# Interface substitutions in a minibinder against a peptidase M15A domain protein

The starting design was a 63-residue, three-helix minibinder, modelled with its first two helices against a largely hydrophobic surface of the target, a Peptidase M15A C-terminal domain-containing protein. All structures were predicted, and every binding outcome was computed from them rather than measured.

Target sequence: MTEIPFFSKTELECKGSGVVKLDPHFAIMLPALRLLWGHPLSPSSVCRTPEHNAKVGGHPRSLHLTENPTHNTKGCAAADIRWRNWDDERKLAFARLAYSLGFSVGLHDGFCHVDWRQSANLEQSCFLYGAWSGSFYTNEVTS

Starting binder sequence: QKPLSKAAKEKLAIFRPMIALGPENKRIAITKLTEFYERAKREGASPSVIQAYDQFFREIRNL

Predicted structure:
Amino acid sequence: MTEIPFFSKTELECKGSGVVKLDPHFAIMLPALRLLWGHPLSPSSVCRTPEHNAKVGGHPRSLHLTENPTHNTKGCAAADIRWRNWDDERKLAFARLAYSLGFSVGLHDGFCHVDWRQSANLEQSCFLYGAWSGSFYTNEVTS
Amino acid sequence: QKPLSKAAKEKLAIFRPMIALGPENKRIAITKLTEFYERAKREGASPSVIQAYDQFFREIRNL
């Protein structure tokens, strides 16, 4: 999938290569998340080709990968949504919405990582994605 | 008989593929669509908007 509602090619594409390739399930659910949220989202990272991911030191099994033989996903199944300037009440509301839709949610001070790891046969979870100093914990997202 | 509004058509275009993904996604979509419907009624949405939701529910029953 190379085109979806609400998100431009520039927002979706791999930096360095310009490639857009989304896992079909993720490509359906990301616009649904945006629609149900009801406000613009600003992704900082979506697609990464394996070559670009290796060059920037990314995890070799990242769900951002456009080609992922380890997880057998059919394109990128993850996005990082900028939220540094949001208050914690808004962050919690977004994280809860994403989780209620079936996304896995990774909490970072600067962004919310959302992914559709079911395409990789991984169970939904909420986890800390690096530095997290927010006033809520993962169990408040999943409750 | 009125045709769906542009905004309603855009929502349906997003919900239809989500519903087609399987029973769990269908359940989630119906739950959220019901919440949109109840909010629209509470906020005094026009009869044509309410009719658009009725058409969505009727269509979804056949998917």
């Amino acid at each position: 999938m190379t085109e979806i509602p609400f998100f431009s090619k520039t927002e979706l594409e791999c930096k360095g290569s310009g490639v857009v390739k989304l896992d079909p399930h993720f490509a359906i659910m990301l616009p649904a998340l945006r629609l149900l949220w009801g406000h613009p989202l600003s992704p900082s990272s979506v697609c990464r080709t394996p070559e670009h991911n290796a060059k920037v030191g990314g995890h070799p099994r990242s769900l951002h990968l456009t080609e992922n033989p380890t997880h057998n996903t059919k394109g990128c199944a993850a996005a990082d949504i900028r939220w540094r300037n949001w208050d914690d009440e808004r962050k919690l509301a977004f994280a809860r919405l994403a989780y209620s839709l079936g996304f896995s949610v990774g909490l970072h001070d600067g962004f919310c990582h959302v992914d559709w790891r079911q395409s990789a046969n991984l169970e939904q979870s909420c986890f800390l994605y690096g530095a997290w100093s927010g006033s809520f914990y993962t169990n408040e997202v999943t409750s | 008989q009125k045709p769906l509004s542009k905004a309603a058509k855009e929502k349906l275009a997003i919900f239809r593929p989500m519903i087609a993904l399987g029973p769990e996604n269908k359940r989630i979509a119906i739950t959220k669509l019901t919440e949109f419907y109840e909010r629209a009624k509470r906020e005094g949405a026009s009869p044509s908007v309410i009719q658009a939701y009725d058409q969505f529910f009727r269509e979804i029953r056949n998917l």

On binder helix 1, Ile14 lay among target Pro5, Phe6, Pro31, Ala32 and Leu35. Binder Lys11 and Phe15 also met target Leu35, with Phe15 extending to target Leu36. Further along, binder Pro17, Met18 and Leu21 covered a patch formed by target His25, Ile28 and Met29. On helix 2, the binder's own Ile28 rested on target Leu101, and its Lys32 lay across target Leu36 and Leu97.

Each mutant was made from, and compared with, the best design so far, termed the template. All substitutions were in the binder.

## Helix 2 beside target Leu36 and Leu97

The double mutant Lys32Ile/Phe36Met, assessed against the target, showed a loss in predicted affinity. In the template, Lys32 contacted target Leu36 and Leu97, while Phe36 only grazed target Leu35. The mutant could not be placed reliably on the target, and the effects of its two substitutions could not be separated. Neither was kept.

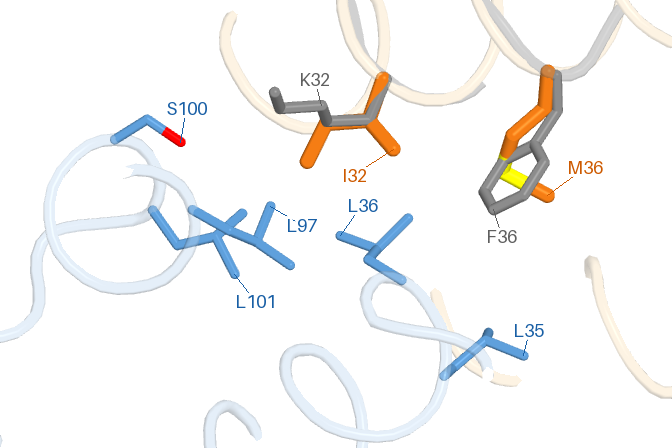
Lys32Ile and Phe36Met overlaid on the template pose, with old side chains in gray, new ones in orange, and target Leu35, Leu36, Leu97, Ser100 and Leu101 in blue. Each close-up shows one of several predicted models, with close polar atoms joined by dashes; the description keeps to bonds found in a majority of the models.

The main finding for Lys32Ala was that it weakened the predicted interaction. No dependable binding geometry emerged, and Lys32 was retained. The methylene groups of lysine can pack against leucines, and alanine was probably too short to cover target Leu36 and Leu97 in the same way.

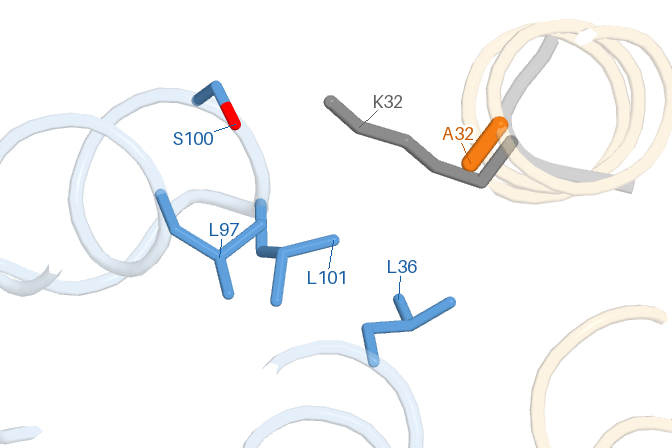
Lys32Ala overlaid on the template pose, near target Leu36, Leu97, Ser100 and Leu101.

## Helix 1 and the target surface from His25 to Leu36

When the binder took on Phe15Leu, the result was a large improvement in predicted binding. Phenylalanine had contacted target Leu35 and Leu36, whereas leucine settled against target Ala32 and Leu35. The smaller, branched side chain may have fitted the target helix better than a rigid ring. This mutant became the template.

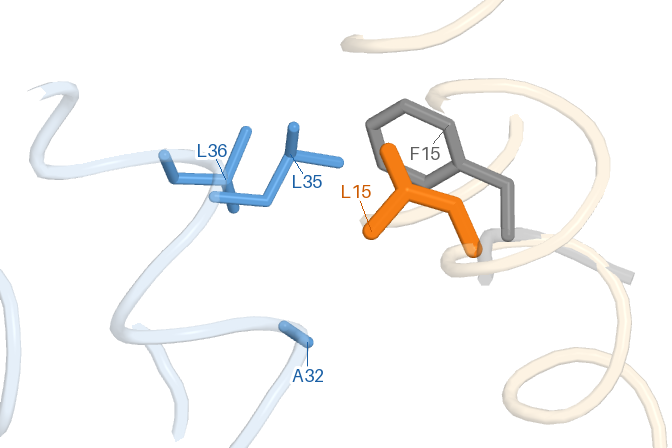
Phe15Leu with target Ala32, Leu35 and Leu36.

The interface after Leu21Glu was predicted to be far less stable. Leu21, at the end of helix 1, had covered target His25, Ile28 and Met29, and the mutant had no well-defined placement. A carboxylate would probably be costly to desolvate against this mostly nonpolar patch. Leucine was kept.

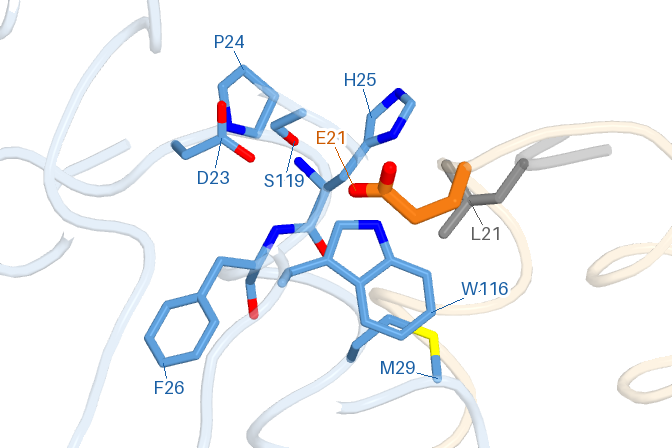
Leu21Glu overlaid on the template pose, near target residues including His25, Met29 and Trp116.

Introducing Phe36Gln into helix 2 greatly raised predicted affinity. In the current template, phenylalanine leaned on target Leu36; glutamine instead hydrogen-bonded to the backbone of target Leu35 and Leu36. These residues lie near the end of a helix, where backbone carbonyls are often free to accept bonds from an amide.

New packing also appeared between binder Ile14 and target Ala32, binder Ile28 and target Ser100, and binder Ala29 and target Leu36, although binder Leu15 lost contact with target Ala32. Phe36Gln was carried forward alongside Phe15Leu.

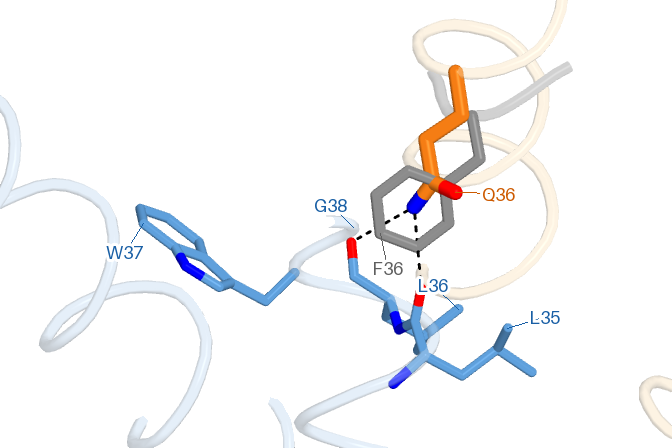
Phe36Gln with target Leu35, Leu36, Trp37 and Gly38, the previous binder being overlaid on the new pose.

The Ile14Lys mutant was compared with this template, and its predicted binding was judged far worse. Ile14 had bridged target loop residues Pro5 and Phe6 and target helix residues Pro31, Ala32 and Leu35. No reliable complex was obtained with lysine, probably because its charge was poorly accommodated in this hydrophobic pocket. The substitution was dropped.

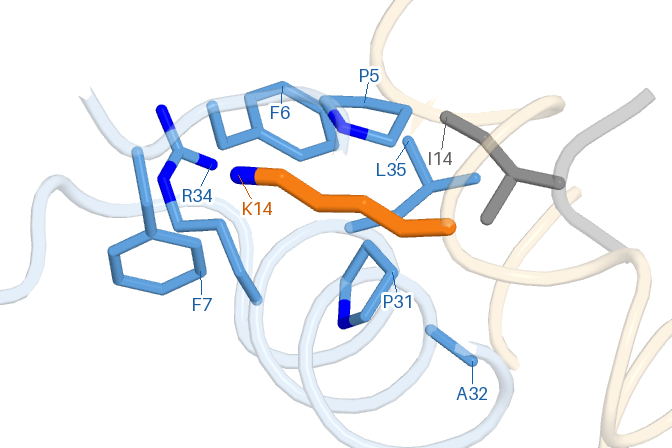
Ile14Lys overlaid on the template pose, among target residues including Pro5, Phe6, Pro31, Ala32 and Leu35.

Mutant Ile14Val, assessed against the target, showed essentially no change in predicted affinity. Valine reached the same target residues as isoleucine, suggesting that a branched hydrophobic side chain sufficed even when one carbon smaller. The template kept Ile14.

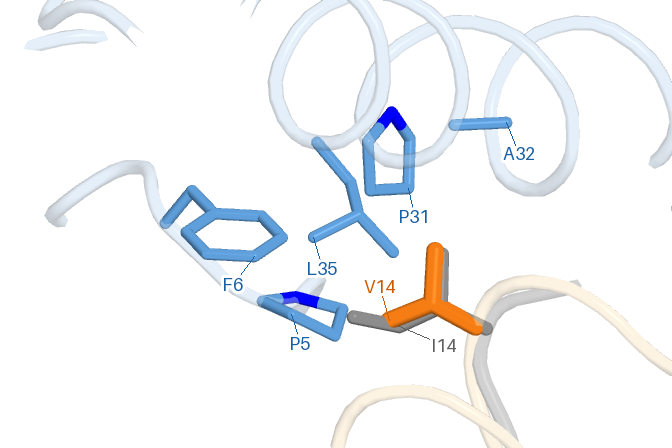
Ile14Val with target Pro5, Phe6, Pro31, Ala32 and Leu35.

## The rim of the interface

The finding for Arg39His was that it left the predicted interaction much as it was. Arg39, on helix 2, had hydrogen-bonded to His39 in a target loop, whereas the new histidine made no persistent contact. That bond may have contributed little, as is common where water competes for polar groups. Arg39 was retained.

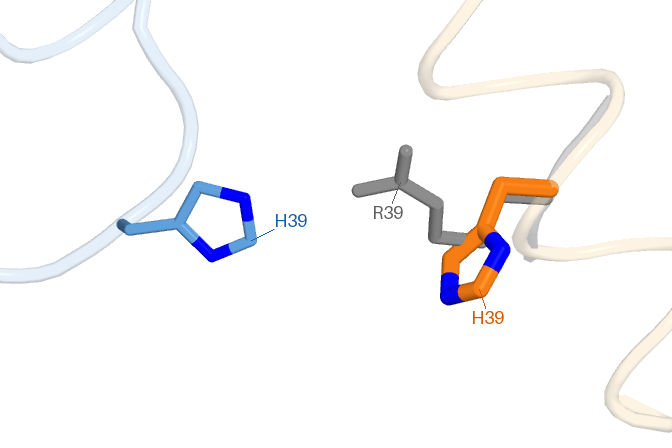
Binder substitution Arg39His beside target His39.

When the binder took on Lys11Val, predicted binding stayed about the same. Both side chains at this helix 1 position touched target Leu35, although binder Ile14 lost its contact with target Pro31 in the mutant. The lysine charge therefore seemed dispensable, but the template was unchanged.

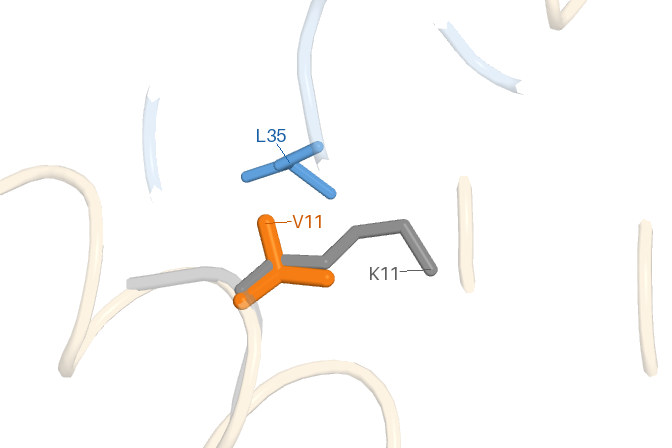
Lys11Val beside target Leu35.

The modelled interface after Glu24Ser was plausibly as stable as before. Neither residue at this helix 2 position engaged the target consistently. Binder Arg39 gained a hydrogen bond to the backbone of target Gly38 without evident benefit, and the substitution was not adopted.

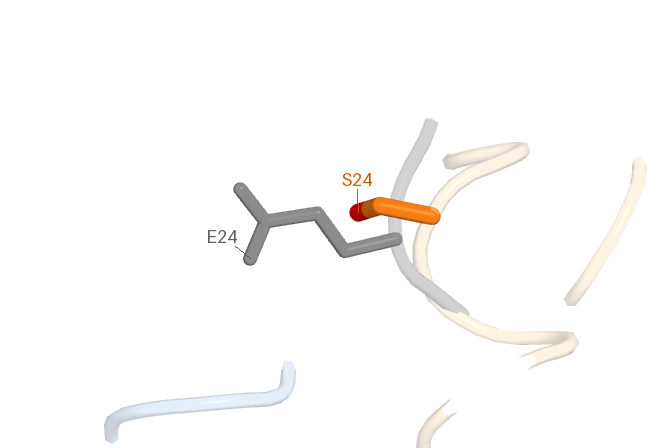
Glu24Ser, with no target residue near enough to be shown.

## The end of the target helix and the binder's supporting scaffold

Introducing Gln36Met sharply lowered predicted affinity. The hydrogen bonds to the backbone of target Leu35 and Leu36 gave way to glancing contacts with those residues and target Gly38, and binder Leu33 lost its packing against target Leu36. Methionine resembles glutamine in size, but its side chain cannot donate a hydrogen bond, which pointed to the amide as the useful feature. Gln36 stayed.

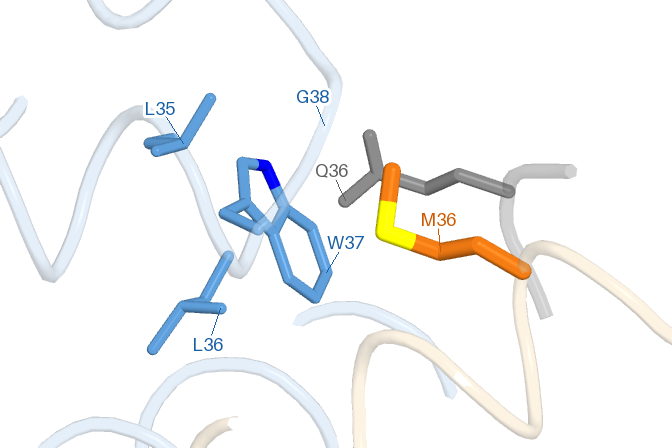
Gln36Met with target Leu35, Leu36, Trp37 and Gly38.

The Gly22Asn/Phe56Val mutant was compared with the template, and its predicted binding was judged better. Binder position 22 lay in the loop after helix 1 and position 56 in helix 3, and neither held a lasting contact with the target before or after substitution. The contacts thus did not explain the gain, nor could it be assigned to either change alone. Both entered the template.

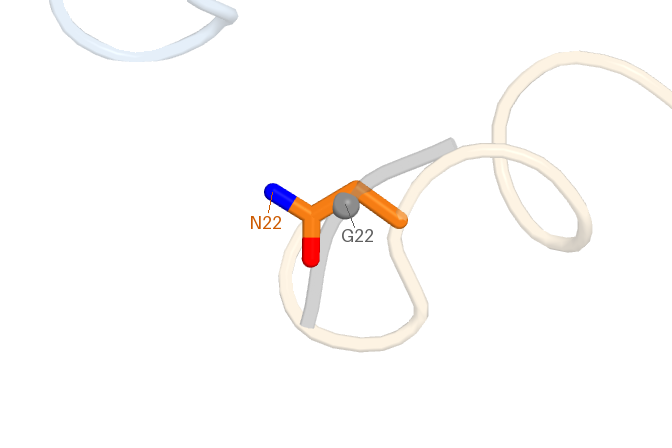
Gly22Asn, with no target residue near enough to be shown.

Mutant Gln36Asn, assessed against the target, showed no appreciable change in predicted affinity. The shorter amide still hydrogen-bonded to the backbone of target Leu35 and Leu36, and binder Arg39 gained packing against target His39. This supported the inference that the amide mattered more than side-chain length. The template kept glutamine.

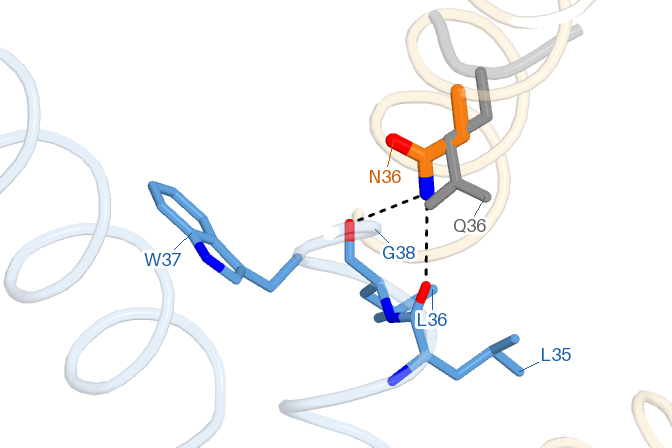
Gln36Asn with target Leu35, Leu36, Trp37 and Gly38.

## The patch around target His25, Met29 and Trp116

The finding for Leu21Phe/Ala29Pro was that the pair weakened the predicted interaction. Leu21 contacted target His25 and Met29 in this template, and phenylalanine added target Ile28. Proline, like Ala29, touched target Leu36, so these contacts offered no clear cause. Proline may have strained helix 2 by removing a backbone hydrogen bond, but it was not tested alone. Neither substitution was kept.

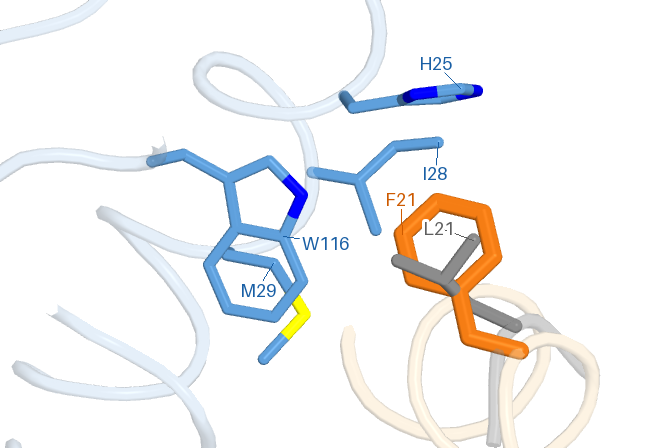
Leu21Phe with target His25, Ile28, Met29 and Trp116.

When the binder took on Leu21Tyr, the result was little change in predicted binding. Tyrosine preserved the contacts with target His25 and Met29 and added both packing and a hydrogen bond to target Trp116. The patch apparently had room for an aromatic ring, although the extra contacts brought no clear advantage. Leu21 remained.

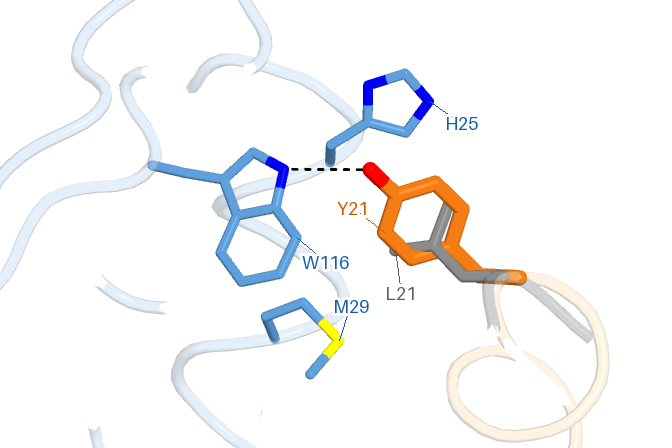
Leu21Tyr with target His25, Met29 and Trp116.

The modelled interface after Leu21Phe/Lys32Asn was about as stable as that of the template. Phenylalanine kept the contacts with target His25 and Met29 and reached target Trp116. Asparagine held on to target Leu36 but lost target Leu97, while binder Gln36 gained contact with target Gly38.

The two substitutions could each have been neutral, or could have offset one another. Lysine was evidently not essential in this combination, and the result was consistent with proline having caused the loss seen with Leu21Phe/Ala29Pro. The template was unchanged.

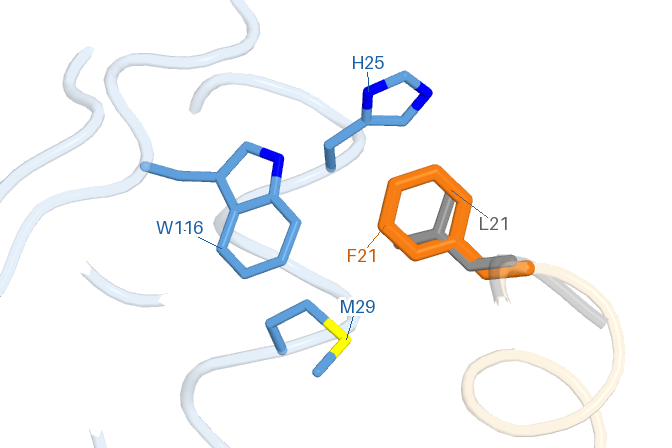
Leu21Phe with target His25, Met29 and Trp116.

## The complete interface

The best design carried Phe15Leu, Gly22Asn, Phe36Gln and Phe56Val. Its predicted binding was far better than that of the starting design, and its interface was modelled with confidence.

Final binder sequence: QKPLSKAAKEKLAILRPMIALNPENKRIAITKLTEQYERAKREGASPSVIQAYDQVFREIRNL

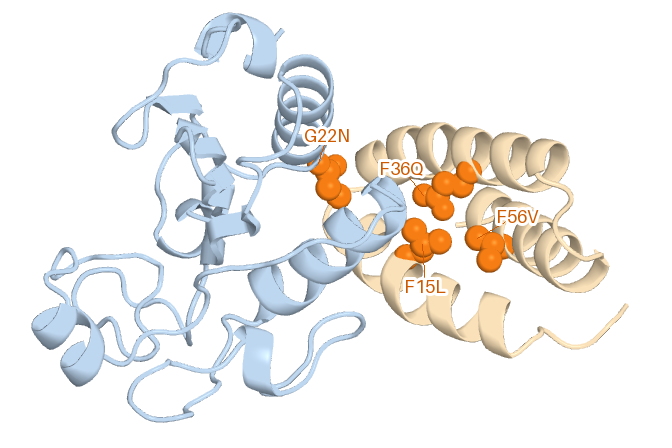
The final complex, with the target in pale blue, the binder in pale orange and side chains that differ from the start as orange spheres.

The predictions favored a hydrophobic face on binder helix 1. Position 14 suited isoleucine or valine in the pocket by target Pro5 and Phe6, and position 15 suited leucine over phenylalanine beside target Leu35. Position 21 accepted leucine or tyrosine against target His25 and Met29. Binder Pro17 and Met18 completed this face but were not varied.

On binder helix 2, the predictions favored an amide at position 36, either glutamine or asparagine, bonded to the backbone of target Leu35 and Leu36. Binder Ile28, Ala29, Lys32 and Leu33 supplied the neighboring packing, while positions 11, 24 and 39 tolerated the substitutions tried. Away from the target, binder Asn22 and Val56 were favored as a pair.

The predictions argued against lysine at binder position 14, glutamate at 21, alanine at 32, and phenylalanine or methionine at 36. Isoleucine at 32 and proline at 29 were also suspect, although each was seen only in a double mutant.